The starting design is an antibody Fv that sits against a mostly helical face of the BAZ1A bromodomain (UniProt Q9NRL2). All structures here are computed models, and the binding outcomes are predictions drawn from them, not measurements.

Target: GGVHELSAFEQLVVELVRHDDSWPFLKLVSKIQVPDYYDIIKKPIALNIIREKVNKCEYKLASEFIDDIELMFSNCFEYNPRNTSEAKAGTRLQAFFHIQAQKL

Starting design: VH: QVQLQESGPGLVKPSQTLSLTCTVSGGSIDSGYSWHWIRQHPGKGLEWIGSIYYSGRTDYNPSLKSLVTISADTSKNQFSLKLSSVTAADTAVYYCARGPYTSDQYYMDVWGQGTTVTVSS VL: DIQMTQSPSSVSASVGDRVTITCKASQSISSYVAWYQQKPGKAPEPLIYSASYLYSGVPSRFSGSGSGTDFTLTISSLQPEDFATYYCQQANSFPLTFGQGTKLEIK

Here is the predicted structure of the unmutated complex.
């Protein structure tokens, strides 16, 4: 049901935030520091925003929650070349997420 | 639950363009996923045709690159395959599929039911 | 292109048997192998990703292992519903390629 799923969403987001490779994903990319980011990435999202959406009960289905987290990783891979620290962190955190998402 | 459904003509004449559409329901095509076309020839295995990403970027099988176009229509929640100059060798069951967008690990976690295309004069 | 070679091409086994299917890549692909089950007249269904991780809903009698070039799919106690063709797929690089399939027939 909805209440159990929302608690599970919160637990998963907390696990992602605590992961060592979460650092590129905690907050939205700064337009000042990375001026071209929002020219390339049309649907920006980050863990703090996803966590807020969980707290506000904005996810009605597990698939909606999963889609936002996948979008977060996809934006990272779209913007950052494979050999960057950001892409490598994203690869490791996404793998962790795929294991944890099996529990949903 | 995300579901994928192929549609298009089942019979195509040689030298024509094969056009197929995959309709996505229970999810959005502009979600951060990879969207794939795969075909299965009669009595043979599976062949990856190409992919389109949520960003519109595409990757194609080099063996088909000059003949294939994959495109997306987000307003209809669809992505499409066009394969030009078809021959009898293009007779197959065509599948659309979804997978997570990754840096170098491409798995298909949802498949359509498949549509049979026969190329015959 | 990375070739994926499956063996055996077919196998006939009894309910309760342990069945092992192998897949060999023509070059190292780390753990980037997926396995699919395809029943007659149906689309392939995902079983395993990243060599050893089961998708949700896949029975625990299925398991996968391997890294580098040599990979296995094991069914620990064969059930009647397991008759199908099984495909491995390398997920490492484009073009994505599949093994030729292993047809599992239940005696």
């Amino acid at each position: 049901g909805g209440v159990h799923e929302l608690s599970a969403f919160e637990q998963l987001v907390v696990e992602l935030v605590r992961h060592d490779d979460s650092w590129p994903f905690l907050k939205l990319v700064s337009k000042i520091q990375v001026p071209d980011y929002y020219d390339i990435i049309k649907k920006p999202i980050a863990l703090n925003i996803i966590r807020e959406k969980v707290n506000k009960c904005e996810y009605k289905l597990a698939s909606e929650f999963i889609d936002d987290i996948e979008l977060m990783f996809s934006n990272c891979f779209e913007y950052n070349p494979r050999n960057t620290s950001e892409a490598k962190a994203g690869t490791r955190l996404q793998a962790f997420f795929h294991i944890q998402a099996q529990k949903l | 639950q995300v579901q994928l459904q192929e549609s298009g003509p089942g019979l195509v004449k040689p030298s024509q363009t094969l056009s197929l559409t995959c309709t996505v329901s229970g999810g959005s095509i502009d979600s951060g996923y990879s969207w794939h076309w795969i075909r299965q020839h009669p009595g043979k295995g599976l062949e990856w045709i190409g992919s389109i990403y949520y960003s519109g970027r595409t990757d194609y099988n080099p063996s088909l690159k000059s003949l294939v176009t994959i495109s997306a229509d987000t307003s209809k929640n669809q992505f499409s395959l066009k394969l030009s100059s078809v021959t009898a060798a293009d007779t197959a069951v065509y599948y659309c599929a979804r997978g997570p967008y990754t840096s170098d690990q491409y798995y298909m976690d949802v498949w359509g039911q498949g549509t049979t295309v026969t190329v015959s004069s | 292109d990375i070739q994926m070679t499956q063996s055996p091409s077919s196998v006939s086994a009894s309910v309760g048997d342990r069945v092992t299917i192998t897949c060999k890549a023509s070059q190292s692909i780390s753990s980037y192998v997926a396995w699919y089950q395809q029943k007659p007249g149906k689309a392939p269904e995902p079983l395993i990703y990243s060599a050893s991780y089961l998708y949700s809903g896949v029975p625990s009698r299925f398991s996968g292992s391997g890294s580098g070039t040599d990979f296995t799919l094991t069914i620990s106690s064969l059930q009647p519903e397991d008759f199908a063709t099984y495909y491995c797929q390398q997920a490492n690089s484009f073009p994505l390629t599949f093994g030729q399939g292993t047809k599992l027939e239940i005696k």

Binder residues carry H: or L: for the heavy or light chain, and target residues have no prefix. Numbering is sequential along each chain.

In CDR-H1, H:D30 forms a salt bridge with K43 and H:Y33 lies against D67 and E70. In CDR-H2, H:Y54 rests on L71 and S74, while H:S55 hydrogen-bonds to E78. CDR-H3 sets H:Y101 and H:S103 against F77, and L:Y49 and L:Y53 cover H98 and I99. This design is the first lead.

## Round 1

Problem: Is H:G26Q + H:T102Q + L:L54Y likely to harm binding?

Solution: Yes, it is predicted to be very harmful, and the starting design stays. The original residues lie at the margins of contact: H:G26 by S63, H:T102 by F77 and Q94, and L:L54 by Q102. Each replacement is larger, so crowding is possible, but the variant cannot be placed reliably enough to tell.

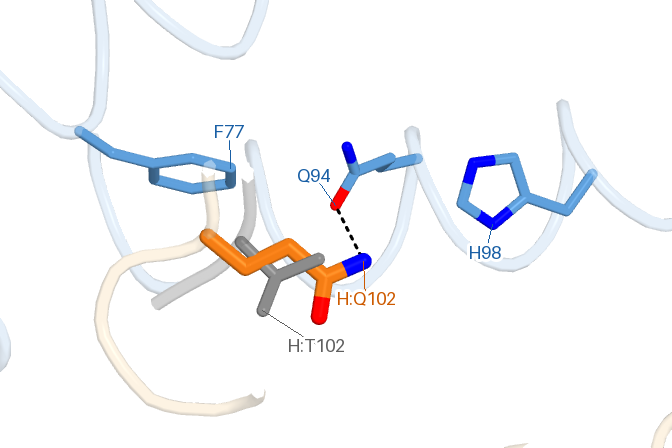
H:T102Q near F77, Q94 and H98, with the old side chain gray, the new one orange and target residues blue. Dashes in these pictures mark polar contacts in a single prediction; some don't hold up in repeat predictions, and the text doesn't count them.

## Round 2

Problem: In the model, does H:Y53H + H:Y54H + H:Q105H tighten or loosen the complex?

Solution: It tightens the modelled complex and becomes the current lead. H:H53 hydrogen-bonds to S74, where tyrosine made no lasting contact, and H:H105 now grazes T91 and Q94. H:P100 settles against E70 and H:D104 against R82.

These gains apparently outweigh the losses. The smaller H:H54 gives up tyrosine's packing and its bonds to S74 and N75, and H:S55 and H:Y101 stop bonding to E78. No single replacement can take the credit.

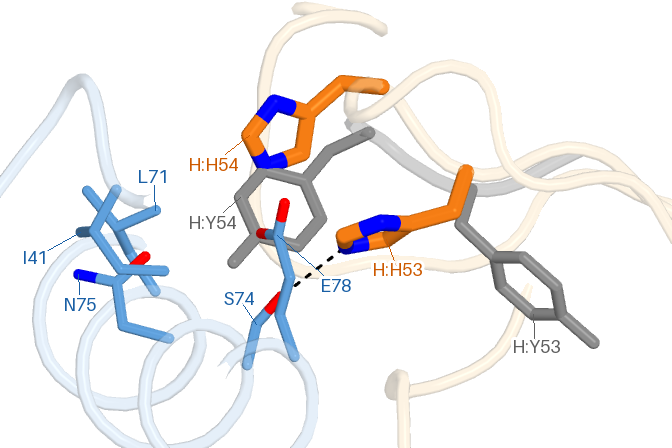
H:Y54H + H:Y53H with I41, L71, S74, N75 and E78.

## Round 3

Problem: How does H:G32R + H:S55Y + H:D104Q + L:Y55T + L:N92Y compare with the current lead in predicted affinity?

Solution: It falls far short and is dropped. The model finds no convincing way to seat it. In the lead, H:D104 forms a salt bridge with R82 that neutral glutamine cannot keep. Small H:G32 and H:S55 lie by L71 and E78 respectively, where bulky side chains may not fit.

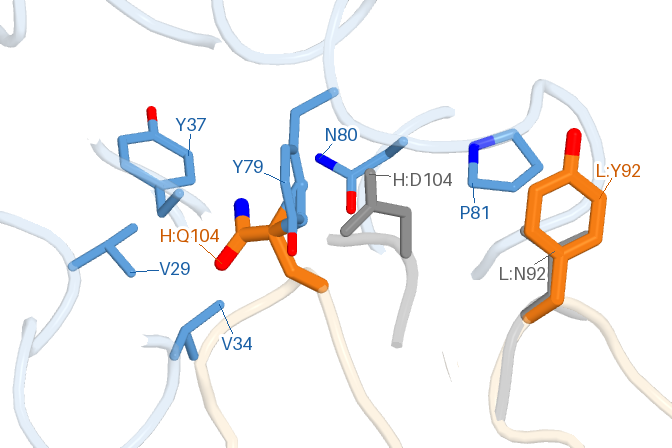
H:D104Q + L:N92Y, with the old binder laid onto the new pose, beside V29, V34, Y37, Y79, N80 and P81.

## Round 4

Problem: Is H:D30T + H:S55N + H:T102S + L:Y53Q + L:N92D likely to harm binding?

Solution: Yes, severe harm is predicted, so the lead stands. Threonine removes the charge that pairs H:D30 with K43, and glutamine removes the ring that L:Y53 lays on hydrophobic I99. Either loss could matter, as could disturbing H:S55 at E78, but the variant's position is too uncertain to separate them.

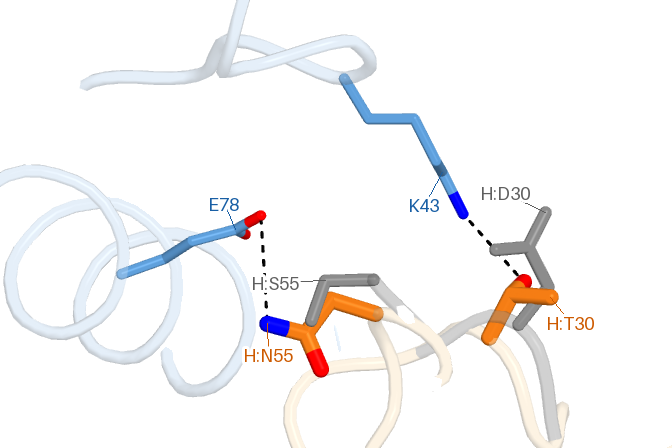
H:D30T + H:S55N with K43 and E78.

## Round 5

Problem: Does H:S34G + H:H53Y + H:H54Y tighten or loosen the modelled complex?

Solution: Neither; predicted binding is about the same, and the lead is kept. H:Y54 regains its packing on L71 and S74 and its bonds to S74 and N75, and the bonds to E78 return. In exchange, H:Y53 loses histidine's bond to S74, and the packing by H:P100 on E70 and H:D104 on R82 disappears. Position H:34 has no stable contact either way. The two arrangements seem a roughly even trade.

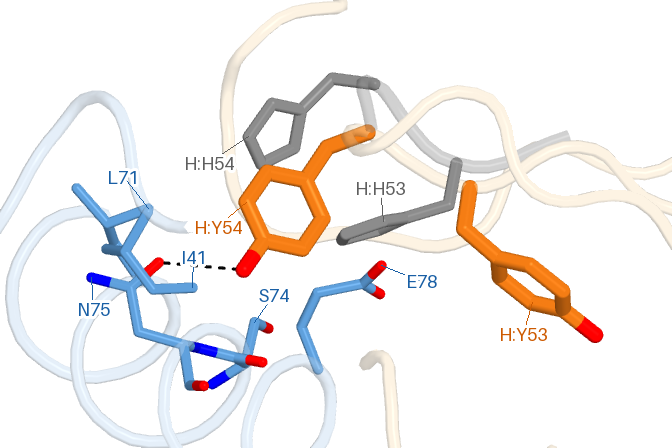
H:H54Y + H:H53Y with I41, L71, S74, N75 and E78.

## Round 6

Problem: How does the predicted affinity of H:H53Y + H:H54Y + H:H105Y compare with the current lead's?

Solution: It falls far below, and the variant is set aside. H:Y53 and H:Y54 make the same trade as in round 5. H:Y105 skims A95 and H98 as well as T91 and Q94, while H:Y101 loses its packing on F77. The larger ring at H:105 may unsettle CDR-H3, although the two variants also differ at H:34.

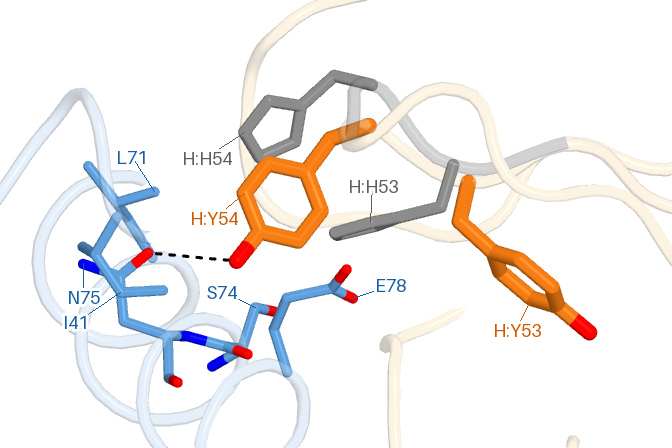
H:H54Y + H:H53Y beside I41, L71, S74, N75 and E78.

## Round 7

Problem: Is H:S31Y + H:S34T + H:H53R + H:H54Y + H:D59E likely to harm binding?

Solution: No, it is predicted to help, and it becomes the current lead. Where serine made no lasting contact, H:Y31 reaches K43, D67 and D68, hydrogen-bonding to D68. H:Y54 recovers its packing and its bonds to S74 and N75.

H:R53 loses the S74 bond and only brushes E78, but that glutamate gains a salt bridge with H:R57 and bonds from H:S55 and H:Y101. H:T34 and H:E59 do not engage the target. Wider aromatic coverage and better partners for acidic E78 plausibly outweigh losses such as H:D30's backbone bond to K43.

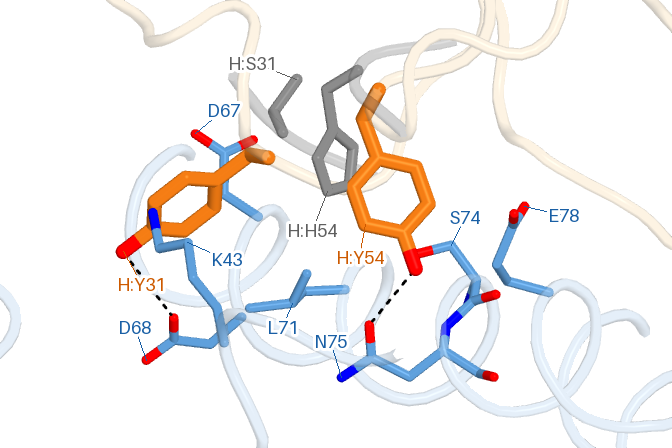
H:H54Y + H:S31Y with K43, D67, D68, L71, S74, N75 and E78.

## Round 8

Problem: In the model, does H:R53Y + L:Y32H tighten or loosen the complex?

Solution: It greatly loosens the modelled complex and is discarded. No dependable binding geometry emerges. Removing a positive charge near E78 may contribute, but H:R53 touches it only lightly and L:Y32 has no stable contact, so the contacts do not explain so large a loss.

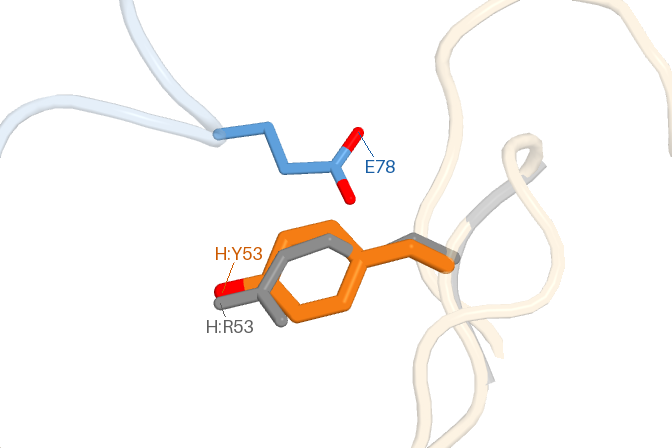
H:R53Y and E78, with the old binder laid onto the new pose.

## Round 9

Problem: How does H:R53Y + L:N92D compare with the current lead in predicted affinity?

Solution: It falls slightly short, so the lead stays. H:Y53 lacks arginine's light contact with E78, and L:92 stays out of the interface. Elsewhere, H:G32 gains a backbone bond to S74 and L:Y49 loses its bond to H98. Since H:R53Y recurs here, it is unlikely to explain round 8 alone.

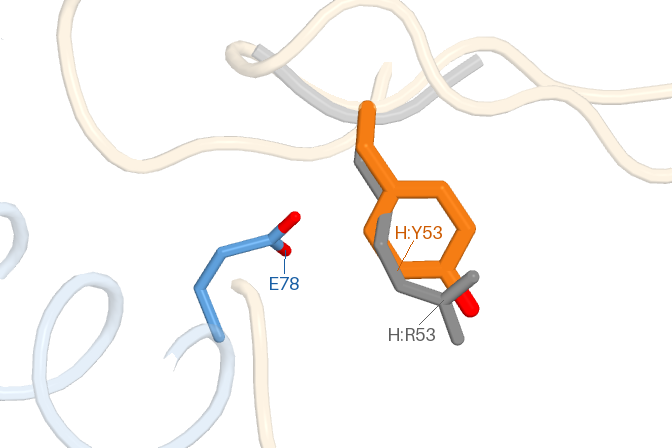
H:R53Y with E78.

## Round 10

Problem: Is H:H105N + L:Y32H likely to harm binding?

Solution: No, it is predicted to be beneficial, and the pair joins the current lead. Neither position holds a stable contact before or after, so the effect is probably indirect. H:Y107 gains a hydrogen bond to H98, and the backbone of L:S56 takes over bonding to Q102 from L:Y49 and L:L54. L:Y32H also appears in round 8, so its value may depend on what accompanies it.

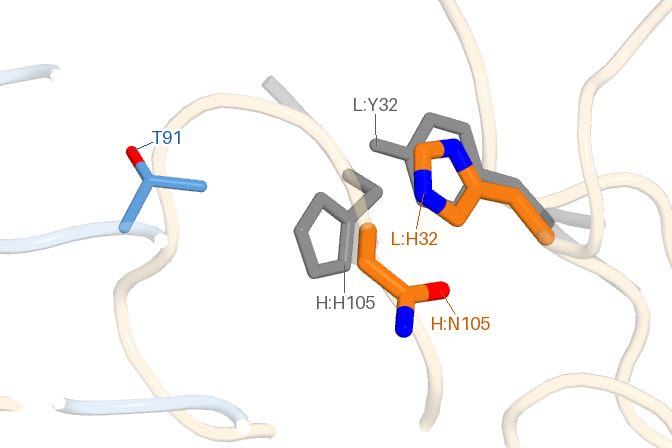
H:H105N + L:Y32H with T91.

## Round 11

Problem: Does L:S50Y tighten or loosen the modelled complex?

Solution: Neither; the prediction hardly moves, and the replacement is not kept. Unlike serine, tyrosine reaches A95 and H98, lying against both and bonding to H98. CDR-H3 also packs more widely, while the L:S56 bond to Q102 is lost. Extra contact need not improve predicted binding.

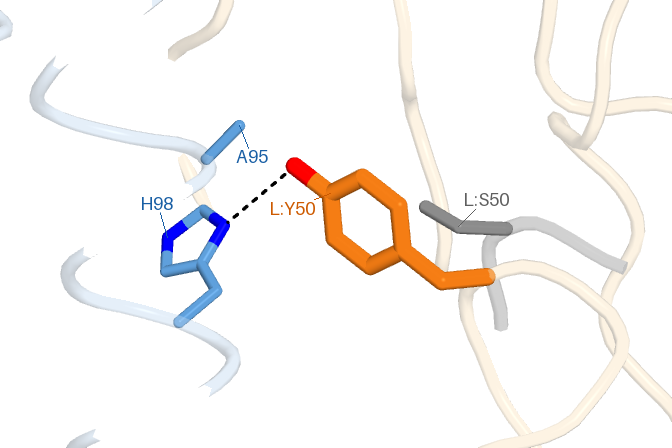
L:S50Y with A95 and H98.

## Round 12

Problem: How does H:S103T compare with the current lead in predicted affinity?

Solution: It matches closely, and serine stays. Threonine preserves the hydrogen bond to T91 and the packing on F77, and adds a backbone bond to R82. At Q102, L:Y49 replaces L:S56 as bonding partner. The site appears to accept either small hydroxyl side chain.

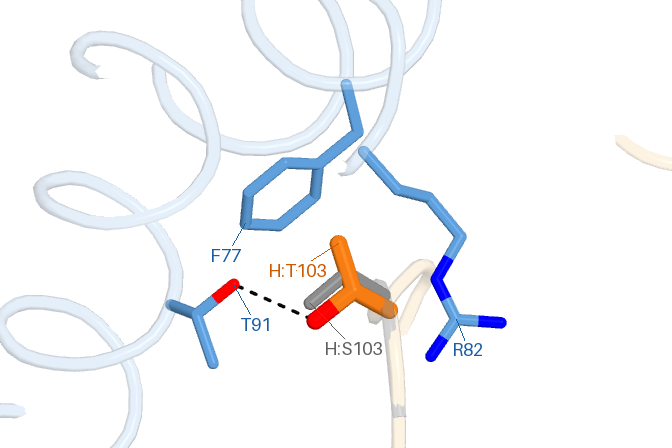
H:S103T with F77, R82 and T91.

## Round 13

Problem: Is H:Y101K likely to harm binding?

Solution: Yes, a large loss is predicted, and tyrosine stays. H:Y101 lies across S74, F77 and E78, bonding to E78 and, through its backbone, to Q94. With lysine, the model cannot settle on a placement. Although lysine could in principle pair with E78, a flexible charged chain apparently cannot stand in for the flat ring.

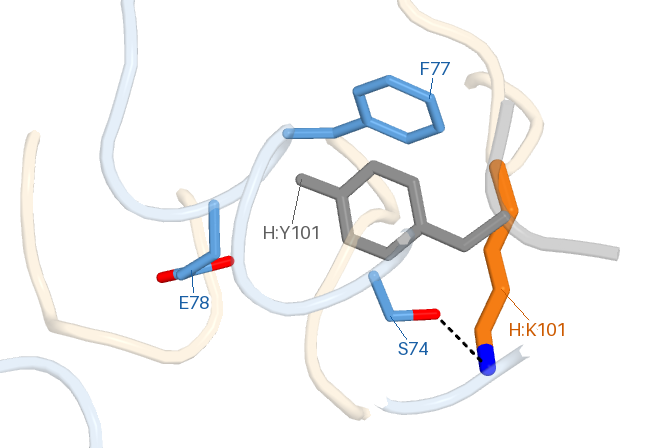
H:Y101K with S74, F77 and E78.

## Round 14

Problem: In the model, does H:G27H + L:H32Y + L:S50Y tighten or loosen the complex?

Solution: Neither; predicted binding is about level, and the lead is retained. H:H27 adds packing and a hydrogen bond at D67, but H:Y31 stops packing there, which may cancel the gain. Neither light-chain position has a stable contact before or after, so the reach of L:Y50 in round 11 seems to depend on context.

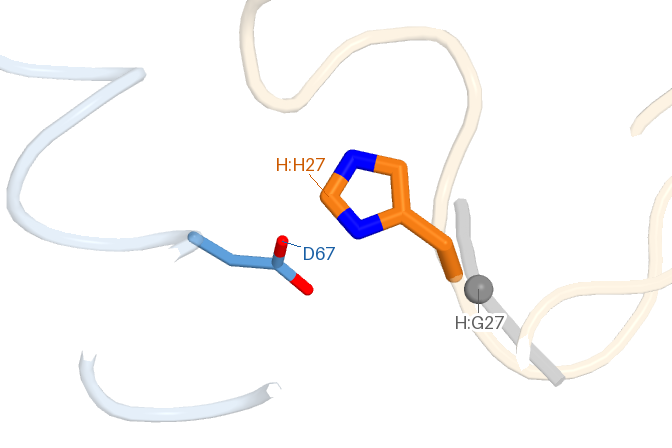
H:G27H with D67.

## The final design

The best design is the lead from round 10, predicted to bind far better than the start. It carries H:S31Y + H:S34T + H:Y53R + H:D59E + H:Q105N + L:Y32H.

Final design: VH: QVQLQESGPGLVKPSQTLSLTCTVSGGSIDYGYTWHWIRQHPGKGLEWIGSIRYSGRTEYNPSLKSLVTISADTSKNQFSLKLSSVTAADTAVYYCARGPYTSDNYYMDVWGQGTTVTVSS VL: DIQMTQSPSSVSASVGDRVTITCKASQSISSHVAWYQQKPGKAPEPLIYSASYLYSGVPSRFSGSGSGTDFTLTISSLQPEDFATYYCQQANSFPLTFGQGTKLEIK

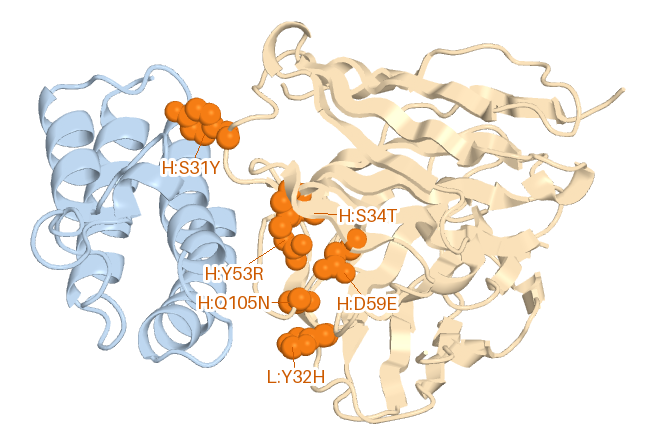
The whole final complex, with the target pale blue, the binder pale orange and side chains that differ from the start as orange spheres.

The predictions favor tyrosines that both cover the target's helices and hydrogen-bond to them. The clearest case is H:Y101 at F77 and E78. It is joined by H:Y31 and H:Y33 around D67, and by H:Y54 at L71, S74 and N75, where histidine also serves in one combination. L:Y49 and L:Y53 cover H98 and I99, supported by H:P100 and H:Y107 at H98 and the L:S56 backbone at Q102.

Around these rings, the models favor complementary charges, with acidic H:D30 facing K43 and basic H:R57 facing E78. Small hydroxyl side chains fit between them: serine at H:55 for E78, and serine or threonine at H:103 for T91.

The predictions argue against lysine at H:101 and, less directly, tyrosine at H:105. They also disfavor combinations that enlarge several lightly touching residues or remove salt bridges, though the individual replacements in those sets remain untested.